Refining a minibinder against a LysR substrate-binding domain

The starting design is a 65-residue minibinder that lays a helix and a strand against its target, a LysR substrate-binding domain-containing protein from Clostridia. Every structure and binding effect described here is computed, and none has been measured.

Target sequence: MDLALIEGQAKHPNLIQEDLFQDELVLIIHPEHRWAGRREITPEELREEPLILREEGSGTRQITEAGLRKAGLELSTLKVVMELGSTQAIKEAVEAGLGVAIISRLAIKKEIRYNLLREVRLQGIDFRRTFHIAYNRHKFRSAAAEAFLAFLLSTNF

Starting design: RRPPELTRRVRLPRRGAGARRRALAAAFLAFIMNIDEFTTPDSPAVLEVSGSGDPNVLDLKIRRL

The predicted pose of the binder on its target:
Amino acid sequence: MDLALIEGQAKHPNLIQEDLFQDELVLIIHPEHRWAGRREITPEELREEPLILREEGSGTRQITEAGLRKAGLELSTLKVVMELGSTQAIKEAVEAGLGVAIISRLAIKKEIRYNLLREVRLQGIDFRRTFHIAYNRHKFRSAAAEAFLAFLLSTNF
Amino acid sequence: RRPPELTRRVRLPRRGAGARRRALAAAFLAFIMNIDEFTTPDSPAVLEVSGSGDPNVLDLKIRRL
Repeated sequence: MDLALIEGQAKHPNLIQEDLFQDELVLIIHPEHRWAGRREITPEELREEPLILREEGSGTRQITEAGLRKAGLELSTLKVVMELGSTQAIKEAVEAGLGVAIISRLAIKKEIRYNLLREVRLQGIDFRRTFHIAYNRHKFRSAAAEAFLAFLLSTNF
Repeated sequence: RRPPELTRRVRLPRRGAGARRRALAAAFLAFIMNIDEFTTPDSPAVLEVSGSGDPNVLDLKIRRL
């Protein structure tokens, strides 16, 4: 192993760990959705829309449930209309106008650029997560691994 | 339900900085798109990156800590 990318704050023995970047889960909507001109919506407004979720047990679903619960929303009170087993399937369902969803901002950069989706924030809910890079101080990395590291460090998130 | 590790070999174009960057971006996106099958609030996921001896090949593994 030349390097690792780790979600969260876990300390890895015998490796240098450094903060690399932050990701955030965001609400995604169809570009013609009534919220498309808004920067954020309230948690109460989320009750008004069909919600598409990842399957039970997925990391996105668990982080979503935890964040909503801290804001006073129980998942059982929302209009969950679909549960899908992949982030790609969720993006396609939202693009088709079937509902709204919560996924990683990093997963939708192309769809935002091509106006296939819009993102909106949920007021007062913190969905941030930090990714760390871990590597052995005394090990040379392969040229390919160095290229991947350079790509990560040069990317605006 | 806890999925097993996911492994993938990514071949980078030998020449063309733009083509190489696009391949690296695709590898990163694949990681983001798949990490949720491995990450929970209690069990963070890791992407391990290894070289293979070929300077244009990455071996990627997604697993739980």

The binder's helix sets L24, F28, F31 and I32 on a hydrophobic surface that includes target L5, F131, F148 and F151. Further along, binder D36 forms salt bridges with target R54 and R129. Binder L47 and V49 pair backbone to backbone with the target's first strand, while binder L58 rests on target A144 and F148. Each step makes its mutations in the running best and is compared with it.

The first step, I35N/V46F, is predicted to diminish binding. Binder I35 lies against target E7, whereas asparagine finds no steady partner. Phenylalanine at 46 keeps the contact with target I6 and adds A4, but the extra reach does not yield a net gain. The starting design stays.

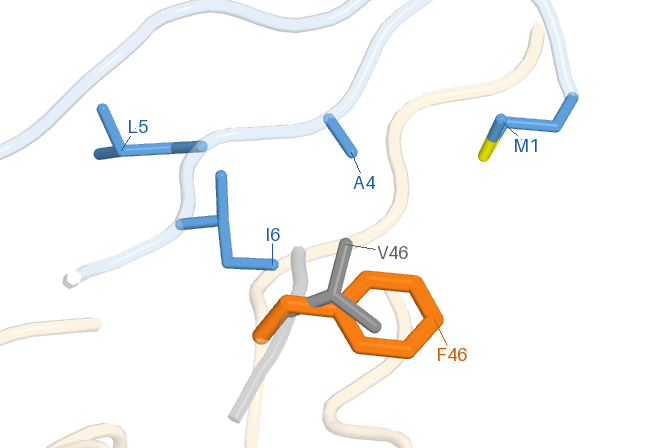
V46F beside target M1, A4, L5 and I6, with the old side chain gray, the new one orange and target residues blue. In every panel, a dashed line is a polar contact in that particular model; some don't hold up in repeat predictions, and the text doesn't count them.

With D36Q/A45E, the modelled interaction gets weaker. Neutral glutamine gives up the salt bridges to target R54 and R129 and the hydrogen bond to T60, instead touching S104 and making a backbone hydrogen bond with R129. Binder E37 takes over the R54 bridge, and E45 only grazes target E7. Losing the well-placed aspartate is the likelier cost.

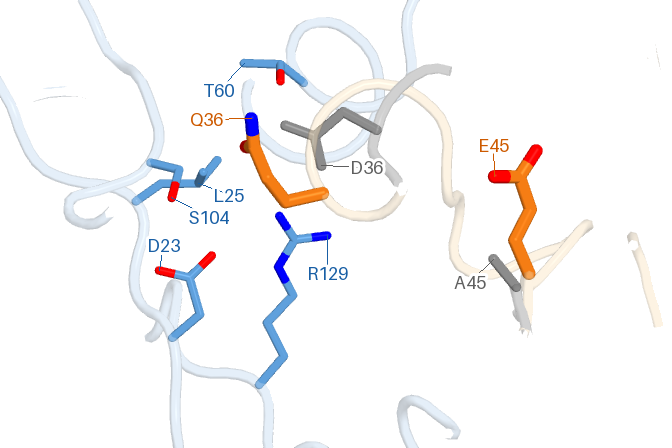
D36Q/A45E near target D23, T60, S104 and R129, with the old binder overlaid on the new pose.

L24A/L58F is computed to be strongly unfavorable. Both binder leucines pack against target F148, with L24 also on F151 and L58 on A144. Alanine may leave a cavity and phenylalanine may crowd its site, but the variant has no reliable placement, so neither idea can be checked.

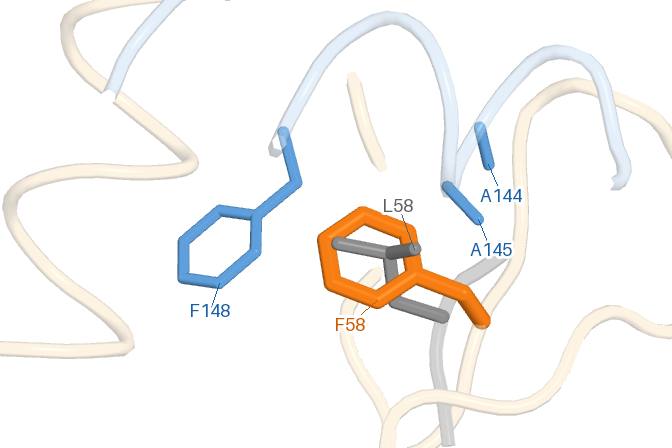
L58F by target A144, A145 and F148, with the variant superimposed on the earlier pose.

F31N/M33L makes the design less likely to bind, by the model. Asparagine loses the ring's packing on target L5 and F131. Leucine at 33 touches target L106 and A107 but lets go of T87, Q88 and K91. The binder shifts and neighboring helix contacts drop away, suggesting that the original side chains help seat the helix.

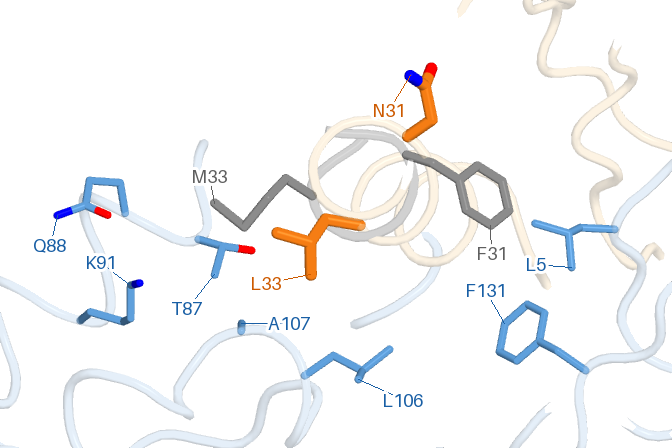
F31N/M33L among target L5, T87, Q88, K91, A107 and F131.

The modelled interaction weakens with L47F/V49A. The backbone pairing survives, and F47 meets the same target L5 and F148 as leucine does. Alanine at 49 no longer reaches target A145. Strand hydrogen bonds alone thus seem insufficient, and the fit of the side chains probably matters too.

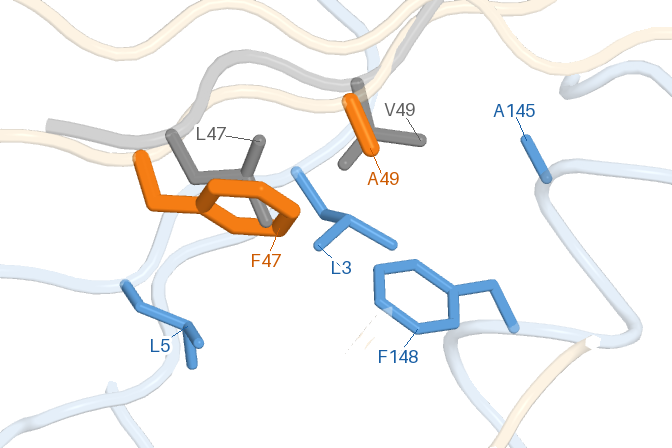
L47F/V49A against target L3, L5, A145 and F148.

F31M/I35R is computed to be unfavorable. Methionine is hydrophobic, yet it holds neither target L5 nor F131, perhaps because a flexible chain cannot replace a broad, rigid ring. Arginine at 35 packs on target F131 but forms no salt bridge, and binder F28 and I32 lose some packing. The starting design remains the running best.

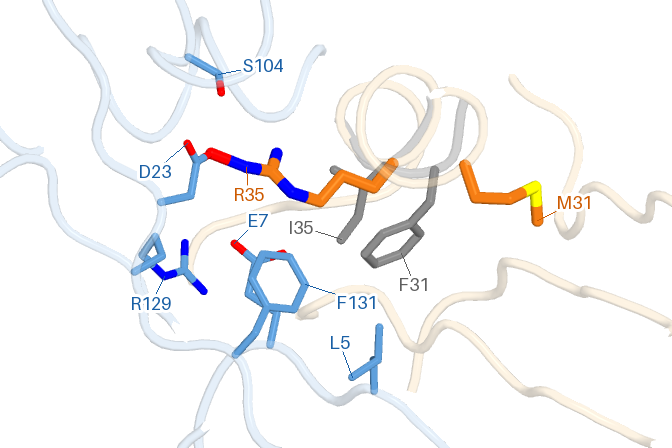
F31M/I35R with target L5, E7, D23, R129 and F131.

S52A/R64P is predicted to boost binding. Neither position touches the target steadily before or after, and binder L29 even loses target A107, so the contacts do not explain the gain. An effect on the binder's own conformation is possible. Both mutations are carried forward.

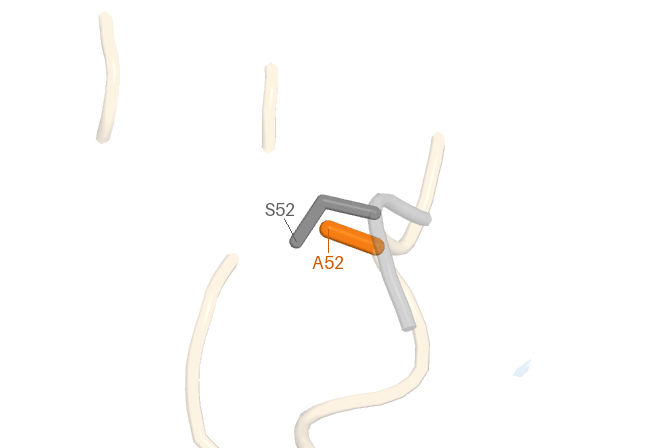
S52A, with no target residue near enough to be drawn.

With I35R/E37N, the modelled interaction gets stronger. Arginine keeps the packing on target F131 and forms a salt bridge with D23, although it lies near the like charge of R129. N37 turns a glancing contact with target R54 into a hydrogen bond. These gains appear to outweigh binder D36 losing its bridge to target R129 and its backbone bond with G59. Since I35R fared worse alongside F31M, it may need F31 in place. This pair joins the running best.

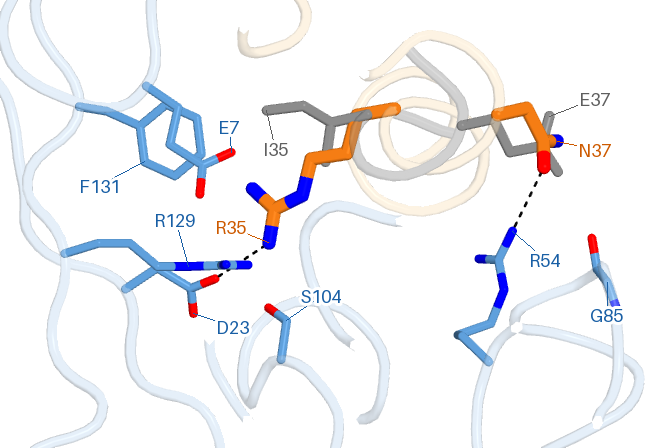
I35R/E37N among target E7, D23, R54, R129 and F131.

R20L/A45G is predicted to diminish binding sharply. Binder R20 only brushes target A147, leucine there has no steady contact, and G45 actually gains a backbone hydrogen bond with target E7. The contacts do not account for so large a loss, though glycine's flexibility could destabilize the binder's strand.

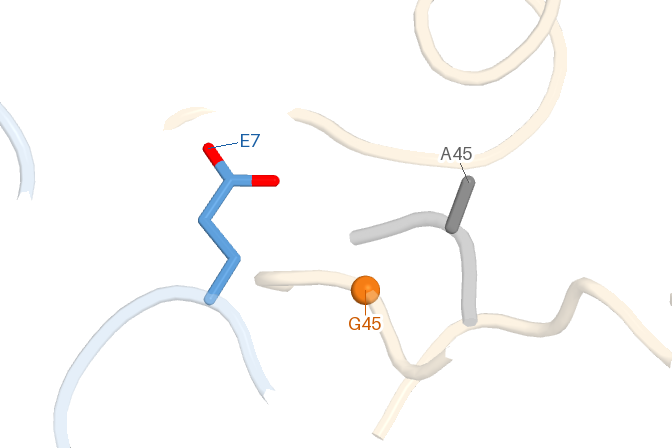
A45G next to target E7.

By the model, A25D/F28M is less likely to bind. Binder F28 spans the hydrophobic patch, whereas methionine keeps target L5, F21, F151 and F157 but loses L106, F148 and L152. D25 still lies on target F151, putting a charge against a nonpolar ring. Both changes plausibly hurt.

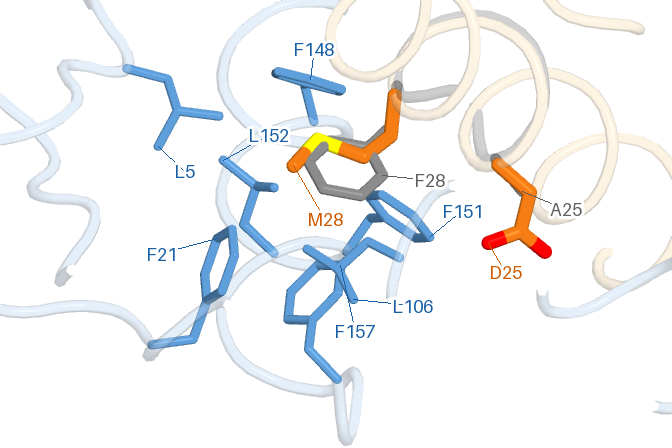
A25D/F28M by target L5, F21, L106, F148, F151, L152 and F157.

F31V/L58S is computed to be highly unfavorable. The model cannot place this variant with confidence. Valine shortens the side chain that covers target L5 and F131, and serine puts a small polar group where leucine meets A144 and F148, so two hydrophobic supports are probably weakened at once.

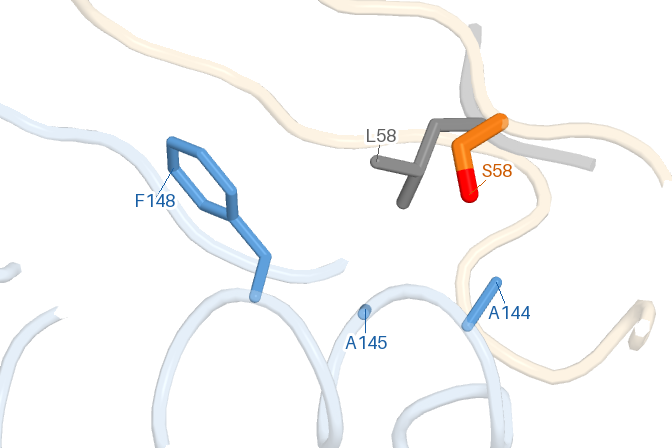
L58S near target A144, A145 and F148, with the variant laid over the earlier pose.

G51L/L58M makes the modelled interaction much weaker. L51 keeps the backbone hydrogen bond to target D2 and adds packing on D2 and S142, while M58 retains target A144 and F148. The contacts leave the drop largely unexplained. The loop may need glycine's backbone freedom, or position 58 may need leucine's exact shape.

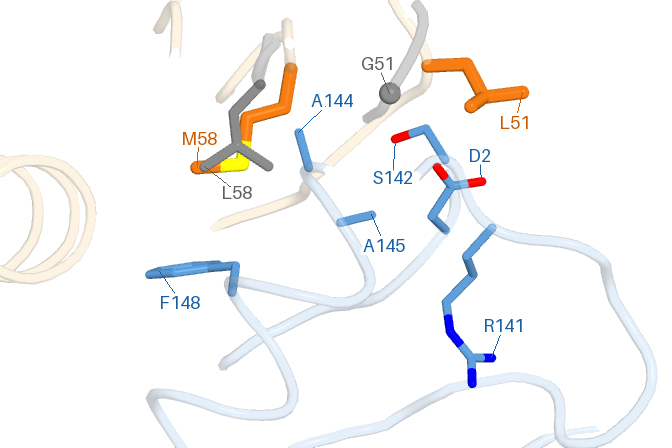
G51L/L58M beside target D2, S142, A144 and F148.

M33Y/V49W is predicted to diminish binding. Tyrosine hydrogen-bonds to target K91 and the backbone of A107, and tryptophan spreads onto target A4, L5, L149 and L152. However, binder positions 49 and 51 lose their backbone bonds to target D2, and binder F28 leaves target F151. The bulky ring may be prying at the strand pairing, so added contacts need not mean a better fit.

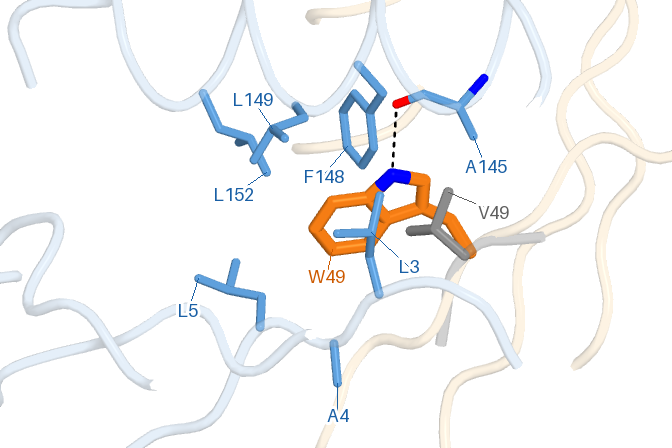
V49W amid target L3, A4, L5, A145, F148, L149 and L152.

R35S/T39V is computed to be unfavorable. Serine loses both the salt bridge to target D23 and the packing on F131, while valine at 39 touches target G59 just as threonine does. The missing arginine is the more likely cause, and the running best keeps it.

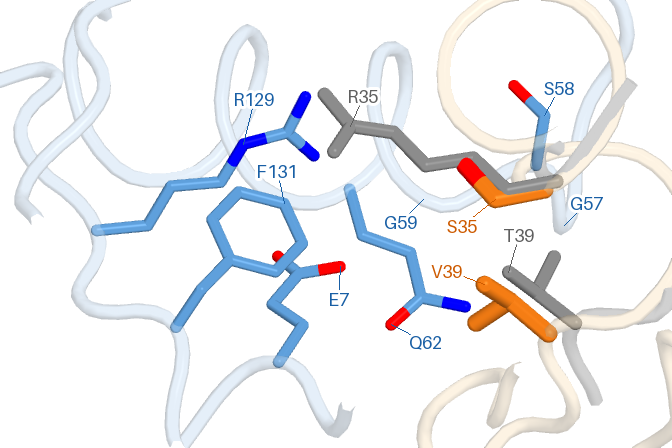
R35S/T39V near target E7, G59, R129 and F131.

L29D/A30F is more likely to bind, by the model. Binder L29 only skims target L106 and A107, and neither new side chain has a steady contact. Elsewhere, binder L12 and A27 gain packing on target A144 and F148, and binder P55 gains a backbone bond with A144. These contacts also appear with M33Y/V49W, so they cannot fully explain the gain. Both mutations enter the running best.

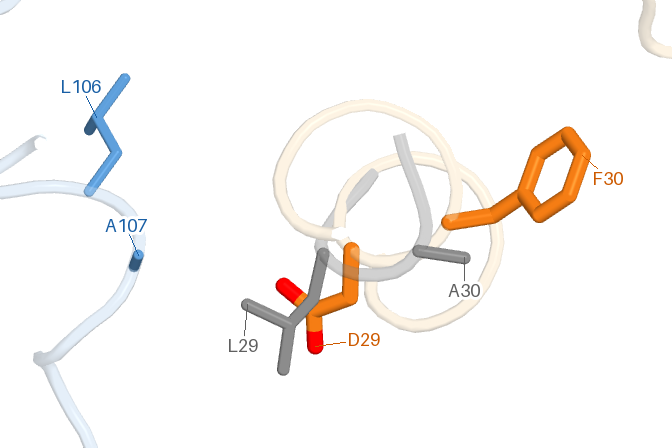
L29D/A30F beside target L106 and A107.

The modelled interaction gets weaker with L12W/M33T. Tryptophan touches target A144, as leucine does, while threonine appears too short to keep methionine's hold on T87 and Q88. Binder R2 also loses a salt bridge with target E55, and binder P55 its bond to A144. The pair is not kept.

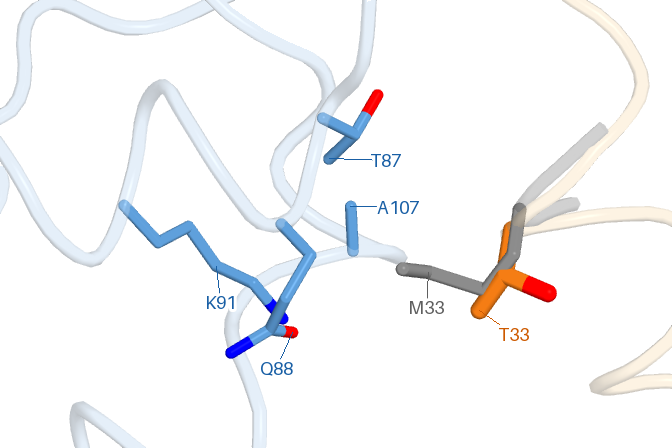
M33T by target T87, Q88, K91 and A107.

The best design overall carries L29D/A30F/I35R/E37N/S52A/R64P. It is predicted to bind far better than the start, with a confidently modelled interface in which binder R35 bridges both target E7 and D23.

Final design: RRPPELTRRVRLPRRGAGARRRALAAAFDFFIMNRDNFTTPDSPAVLEVSGAGDPNVLDLKIRPL

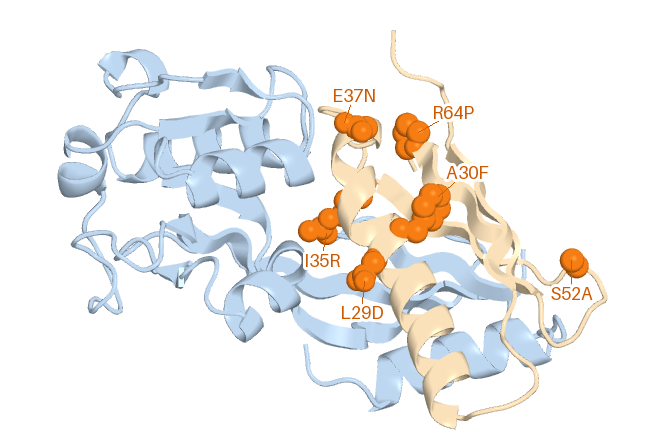
The whole final complex, with the target pale blue, the binder pale orange and side chains that differ from the start as orange spheres.

Because the mutations come in pairs, conclusions about single positions are inferences. For the target's hydrophobic surface around L5, F131, F148 and F151, the predictions favor phenylalanine at binder positions 28 and 31, leucine at 24 and 58, and a nonpolar residue at 25. Along the target's first strand, they favor intact backbone pairing with medium-sized L47 and V49, flanked by A45 and G51.

At the polar end of the interface, the predictions favor a long, positive side chain at binder 35 for target E7 and D23, aspartate at 36 for R54 and T60, and a hydrogen-bonding asparagine at 37 for R54. Methionine at 33 suits target T87 and Q88. The changes to avoid are shrinking or polarizing the hydrophobic anchors, forcing large rings onto the paired strand, and replacing L58, since every variant that does so is predicted to bind far worse.